Target, the competence protein CoiA from Campylobacter (possibly a single domain): MQNIIDEIRRYNKLKMIADDEIIPYIEMAESQIGKYAVEETSKTKAAAFYTLALLGQKLWLKIQQRANEYDESLDTFKDVKQWEEYWMDKFYKLTTKKNTSGYFYAAV

Starting binder, a nanobody: QLQLVESGGGLVQAGGSLRLSCTASGSTGLMGWFRQGPGKEREFVAYINWFSGITYYADSVKGRFTISRDNAKNTLYLQMNSLKSEDTAVYYCAAEQRGPPPEMVWGKGTRVTVSS

Modelled complex:
């Protein structure tokens, strides 16, 4: 859990969002990513990228708030859709093989 | 709403070739083909993950079918060579709409009939 939070904050500090606000979205991400094939060494990154995408759905205003720091700027994202697409594309780059029939990475 | 439109189906002799196309109305990252033969359940054929560069094929089509994508046209292709009568099916384009959560989107299908 903490290693995924640390990974998320390497990509975006999320200064207006506490760890306990992020944890439920990490749990959602972990419940969803199991149907994709991801190398063991990439699982923390995969969870972090999927969690970052989920955060846009609920916490977009807080994501847009930033402290006066030199961290990654949200000013490069026009809207939550662009944010979600960016992080989901990074997630998909880590998927390595099909897990099940019916869908490309179908449910377990 | 992502939309998928297949084309290129038709009647072809056994041993022949056919290329299917699927045009997506918007951006997608994972696309593939499924098929449903007469009296059979829908089965996976091939998919491409252009983010990772990985392709997968069902054993029944390996070496005969090639999946590819033209990113500029948002178009997925399935090149089908050495066609057999058992390849007769309705072929469906499918894509994962990104989400989260990702959701499968299906085309209406294109019919391929392989005659002896």
């Amino acid at each position: 859990m903490q290693n995924i939070i640390d990974e998320i904050r390497r990509y975006n500090k999320l200064k207006m969002i506490a760890d306990d606000e992020i944890i439920p979205y990490i749990e959602m991400a972990e419940s969803q990513i199991g149907k994709y094939a991801v190398e063991e060494t990439s699982k923390t990154k995969a969870a972090a990228f999927y969690t970052l995408a989920l955060l846009g759905q609920k916490l977009w205003l807080k994501i847009q708030q930033r402290a006066n720091e030199y961290d990654e700027s949200l000013d490069t994202f026009k809207d939550v859709k662009q944010w979600e697409e960016y992080w989901m594309d990074k997630f998909y780059k880590l998927t390595t093989k099909k897990n099940t029939s019916g869908y490309f990475y179908a449910a377990v | 709403q992502l939309q998928l439109v297949e084309s290129g189906g038709g009647l072809v002799q056994a041993g022949g070739s056919l290329r299917l196309s699927c045009t997506a109305s918007g951006s997608t990252g994972l696309m593939g083909w499924f098929r449903q033969g007469p009296g059979k359940e829908r089965e996976f054929v091939a998919y491409i993950n252009w983010f990772s560069g990985i392709t997968y094929y069902a054993d029944s089509v390996k070496g005969r079918f090639t999946i590819s994508r033209d990113n500029a046209k948002n178009t997925l292709y399935l090149q089908m060579n050495s066609l057999k009568s058992e390849d007769t099916a309705v072929y469906y384009c499918a894509a994962e709409q990104r989400g989260p959560p990702p959701e499968m989107v299906w085309g209406k299908g294109t019919r391929v009939t392989v005659s002896s």

The site comprised a helical surface of the target, including Y50, A53, L54, E84, E85, M88, D89 and Y92, and loops bearing Y36, T95 to K98, F104 and Y105. All structures and binding outcomes described here were computed rather than measured. Residues are numbered sequentially along each chain, without an antibody numbering scheme. Each candidate carried substitutions in the binder and was compared with the parent, the best design up to that point.

Candidate 1 combined F to Y at position 51 with E to R at position 96, and scored far below the parent. Binder F51 had rested against target D89 and Y92, while E96 had hydrogen-bonded to target Y36 and Y92 and lain against F104 and Y105. No reliable pose emerged, and this pairing could not separate the two effects.

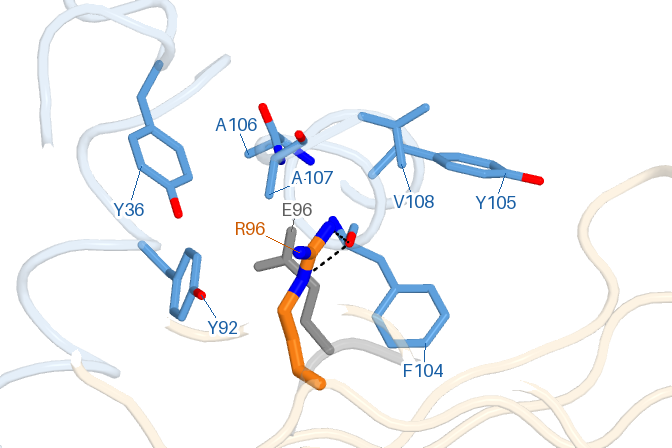
E to R at position 96 (old side chain gray, new orange), with target Y36, Y92, F104 and Y105 in blue. In every panel, a dashed line is a polar contact in that particular model; some don't hold up in repeat predictions, and the text doesn't count them.

Candidate 2 carried E to R at position 96 alone, and the modelled interface deteriorated sharply. The binder again could not be placed with confidence, so this substitution sufficed for a large loss. Glutamate can accept hydrogen bonds from tyrosine hydroxyls, a role the longer, positively charged arginine probably could not fill.

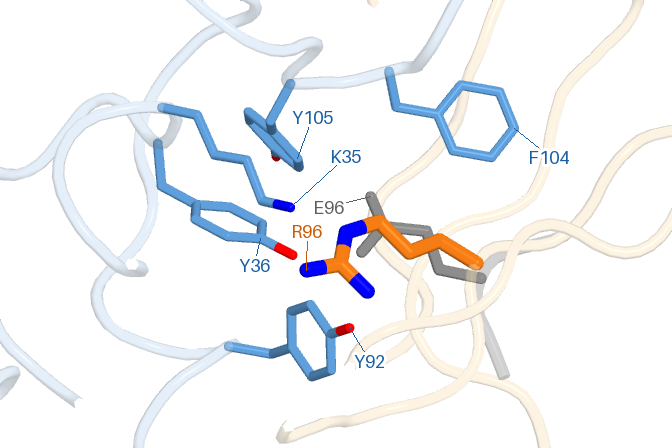
E to R at position 96, overlaid on the parent's pose, with target Y36, Y92, F104 and Y105.

In candidate 3, G to N at position 32 and I to L at position 54 left predicted binding essentially unchanged. N32 packed against target F104, which glycine had only grazed, but binder L30 lost its own contact with that ring. Leucine met target T96 as isoleucine had. Gains and losses may have balanced, and neither substitution was kept.

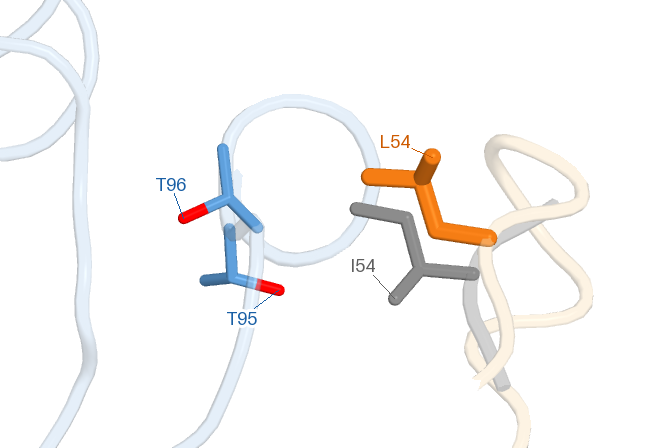
I to L at position 54, with target T95 and T96.

Candidate 4, with Y to W at position 56 and E to Y at position 96, scored far below the parent. Binder Y56 had lain against target K97, but the new side chains could not be reliably located. Removing the carboxylate at position 96 was a plausible cause, although the bulkier tryptophan may have contributed.

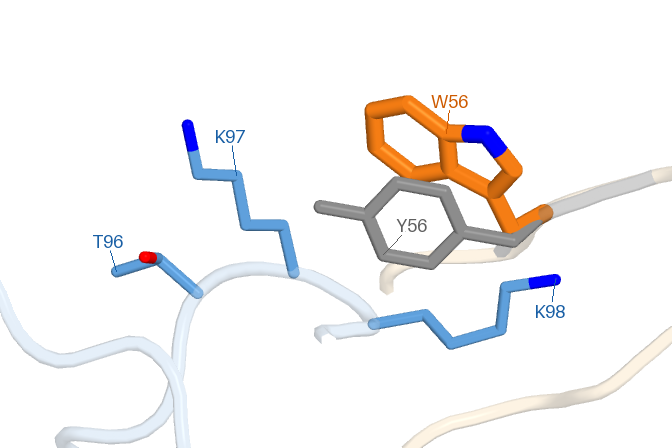
Y to W at position 56, overlaid on the parent's pose, with target T96, K97 and K98.

Candidate 5 paired N to S at position 49 with P to L at position 100, a combination expected to hurt binding severely. N49 had hydrogen-bonded to target T95 and the backbone of Y92. P100 had sat among target Y50, A53, L54, E84 and M88, its backbone bonding to Q57. No dependable pose was obtained. Serine may have been too short, leucine too large, or both.

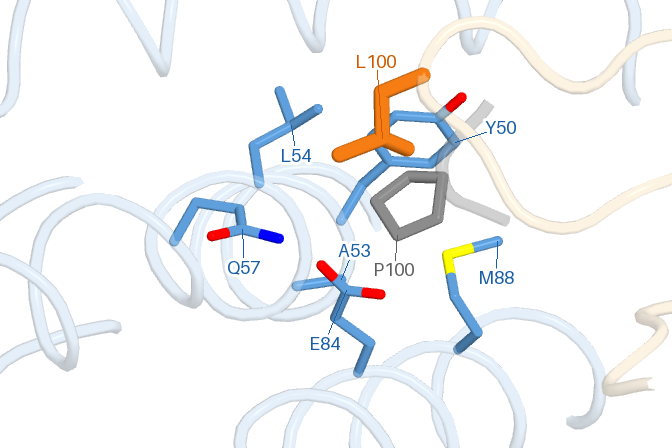
P to L at position 100, with target Y50, A53, L54, Q57, E84 and M88.

With R to I at position 98 and P to L at position 100, candidate 6 scored far below the parent. Its placement was also uncertain. Isoleucine could not reproduce the salt bridge between binder R98 and target D89. Suspicion also fell on the leucine shared with candidate 5, but neither candidate isolated it.

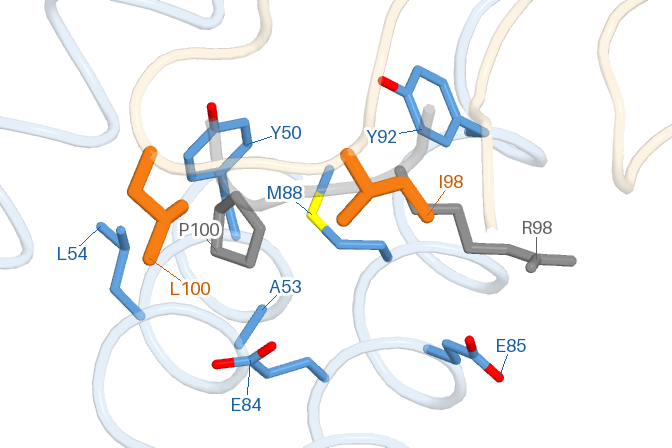
R to I at position 98 and P to L at position 100, with target Y50, L54, E85, M88 and Y92.

Candidate 7 introduced G to F at position 99, and the modelled interface improved. Glycine had scarcely reached target E84 and M88, whereas the phenyl ring lay against E84. Binder S27 gained a hydrogen bond to target E85, and N49 one to the backbone of target T95, although R98 and P100 lost some packing. The added surface and these adjustments probably outweighed the losses. This candidate became the parent.

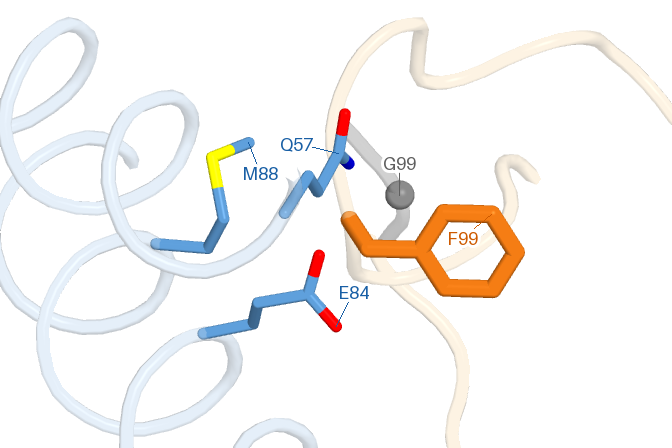
G to F at position 99, with target Q57, E84 and M88.

Candidate 8 introduced P to F at position 100, and the modelled interface deteriorated greatly. The ring occupied the same largely nonpolar patch, but the backbone hydrogen bond to target Q57 disappeared. Binder F99 also lost contact with target E84, and P102 with target Y50, suggesting that a large residue here displaced its neighbours.

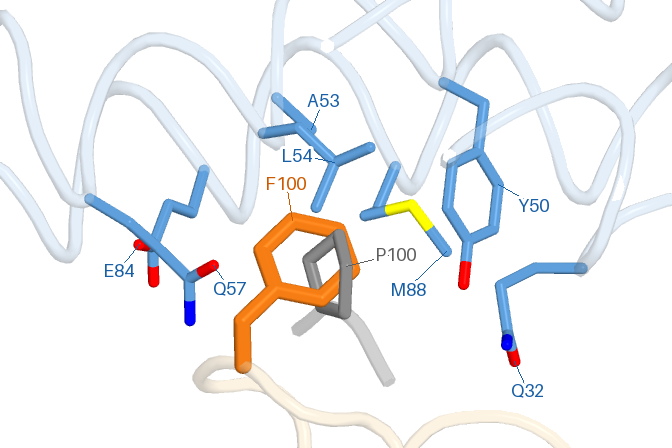
P to F at position 100, with target Y50, A53, L54, Q57, E84 and M88.

Y to H at position 56, in candidate 9, was expected to hurt binding. In this parent the tyrosine rested on target T100, which histidine only brushed. The smaller, more polar ring seemed less able to reach and cover this target loop.

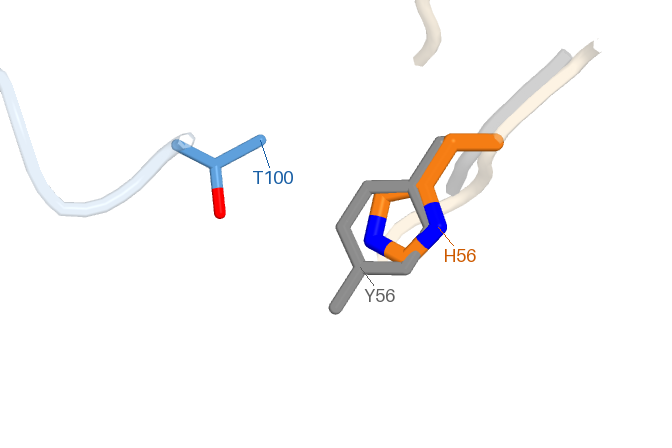
Y to H at position 56, with target T100.

Candidate 10 carried L to F at position 30 and scored far below the parent. Leucine had fitted against target Y36 and Y92, the tyrosines also engaged by binder E96. A larger, rigid ring may have crowded this cluster, though no trustworthy pose was available to confirm it.

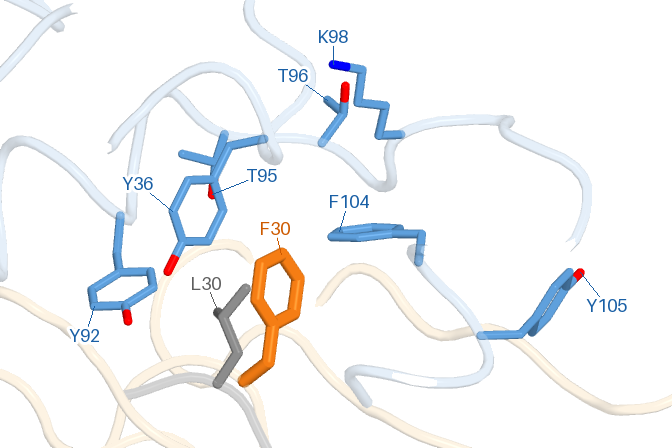
L to F at position 30, with target Y36, Y92, F104 and Y105.

After P to G at position 102, in candidate 11, the modelled interface deteriorated. Proline had touched target Y36 and Y50, whereas glycine made no persistent contact. The binder shifted, and its P100 lost contact with target Y50 and A53. Proline probably supplied both nonpolar surface and the stiffness that held this binder loop in place.

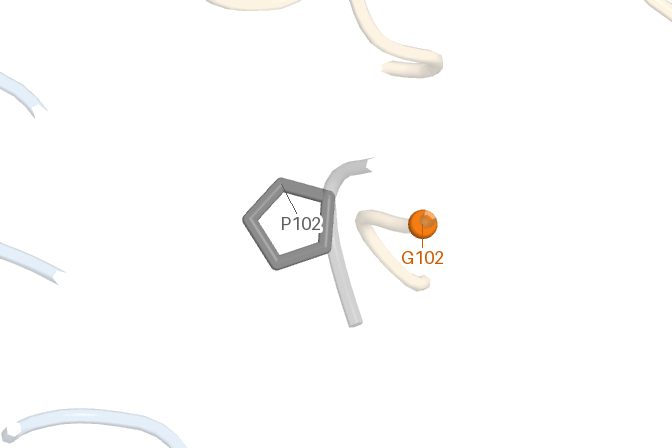
P to G at position 102, with the parent overlaid on the candidate's pose and no target residue near enough to draw.

Candidate 12, bearing Y to I at position 47, was expected to hurt binding greatly. The tyrosine had lain along target K98, and without it the complex could not be modelled with confidence. A flat ring suits the aliphatic stem of lysine, and the shorter, branched isoleucine may have been a poor replacement.

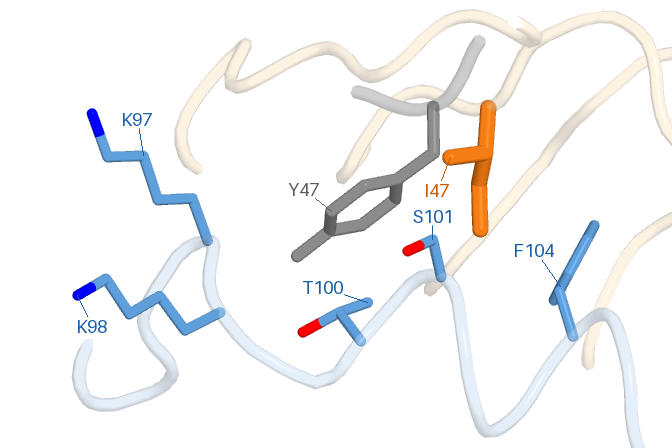
Y to I at position 47, with target K97, K98, T100 and F104.

Candidate 13, bearing S to N at position 52, was expected to help binding. Serine had made only marginal contact, whereas asparagine hydrogen-bonded to the backbone of target K93 and T95, where a helix gave way to a loop. The longer amide apparently bridged a gap that the hydroxyl could not. Binder Y47 also gained a bond to the backbone of target T96, while R98 lost a salt bridge to target E85. The substitution joined F99 in the new parent.

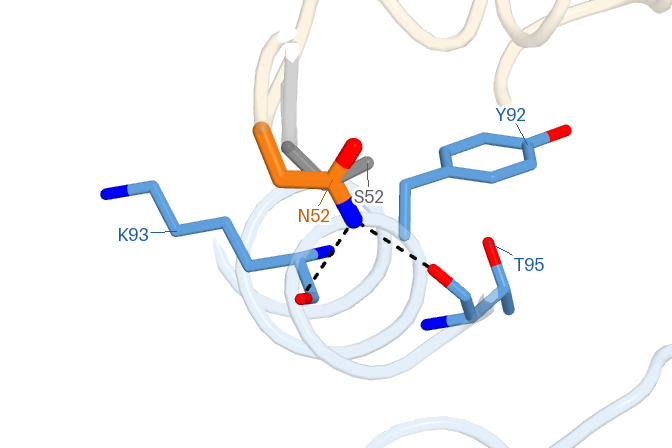
S to N at position 52, with target Y92, K93 and T95.

Candidate 14 made the substitution N to T at position 52 and scored far below the parent. Threonine leaned on target K93 without making the backbone hydrogen bonds. Nearby, binder N49 lost its bond to the backbone of target T95, and I54 its contact with target T96. As with serine, a short hydroxyl side chain seemed unable to replace the amide.

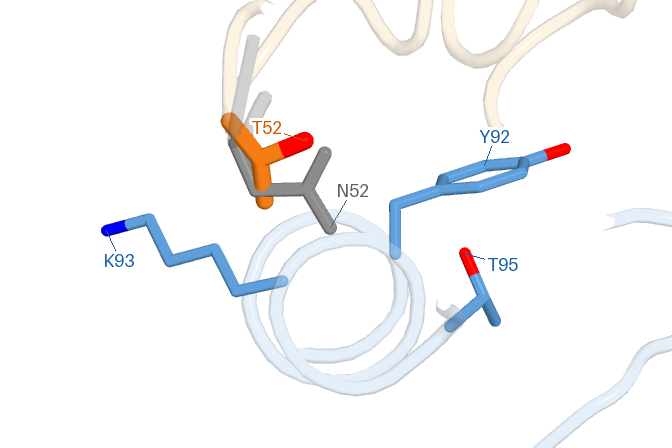
N to T at position 52, with target Y92, K93 and T95.

In candidate 15, F to Y at position 51 accompanied R to I at position 98, and the modelled interface deteriorated. Y51 stayed against target D89 and Y92 but lost K93. I98 still touched target E85 and Y92, but the salt bridge to D89 was gone. Removing a positive charge beside this acidic stretch was a likely cost, although neither substitution was tested alone.

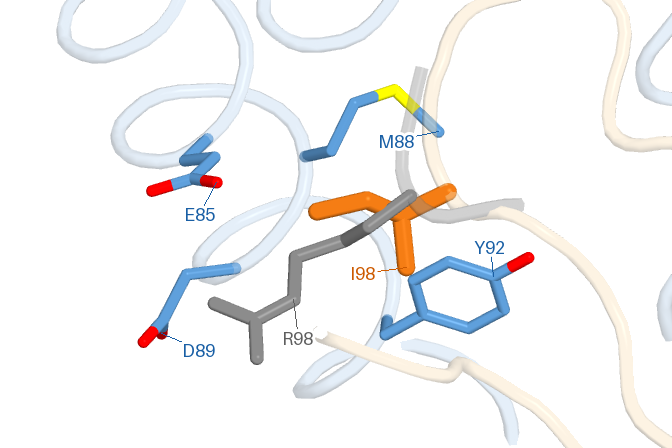
R to I at position 98, with target E85, M88, D89 and Y92.

Candidate 16 combined Q to T at position 97 with P to V at position 100, and scored above the parent. Position 97 only skimmed target Y92 before and after. Valine kept target A53 and L54 and added E84, while giving up Y50, M88 and the bond to Q57. Elsewhere, binder F44 gained contact with target Y103, and E96 with target Y92. Compact valine may have fitted where larger residues did not, but these mixed changes did not clearly explain the gain, and neither substitution could be credited alone. Both were kept.

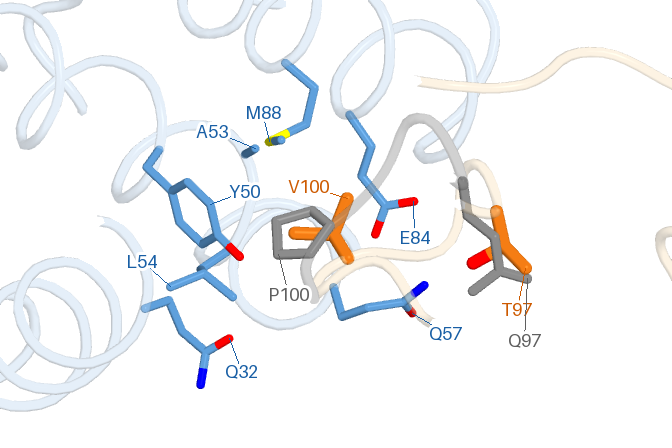
Q to T at position 97 and P to V at position 100, with target Y50, A53, L54, E84 and M88.

Candidate 16 was the best of the series, scoring far above the start with a confidently predicted interface. It carried S to N at position 52, Q to T at position 97, G to F at position 99 and P to V at position 100.

Final binder: QLQLVESGGGLVQAGGSLRLSCTASGSTGLMGWFRQGPGKEREFVAYINWFNGITYYADSVKGRFTISRDNAKNTLYLQMNSLKSEDTAVYYCAAETRFVPPEMVWGKGTRVTVSS

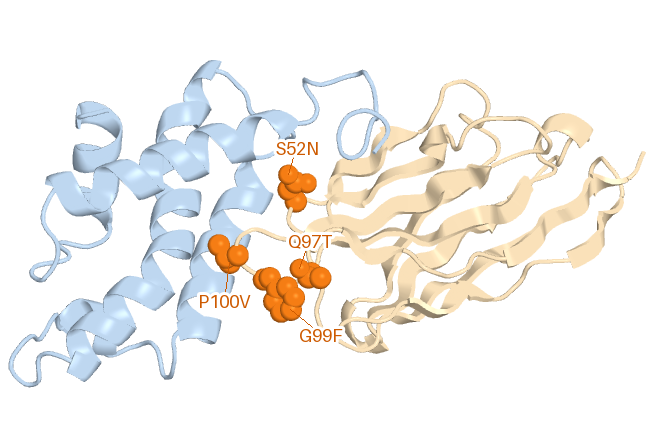
The final complex, with the target pale blue, the binder pale orange and side chains differing from the start as orange spheres.

Overall, the predictions favored a binder with glutamate at position 96 to hydrogen-bond with target Y36, Y92 and Y105, and leucine at position 30 beside it. Binder F34, F44, Y47 and M104 covered target F104 in the final model. Along target Y92 to K97, the preferred arrangement had asparagine at position 52, supported by N49, and tyrosine at position 56, all bonding to exposed backbone. On the helical surface, the predictions favored phenylalanine over glycine at position 99, a compact nonpolar residue such as valine or proline at position 100, and proline at position 102. Arginine at position 98 also appeared useful opposite target D89, on the evidence of paired substitutions only. The predictions argued against arginine at position 96, phenylalanine at position 30 or 100, threonine at position 52, glycine at position 102, and the smaller replacements tried for the tyrosines at positions 47 and 56.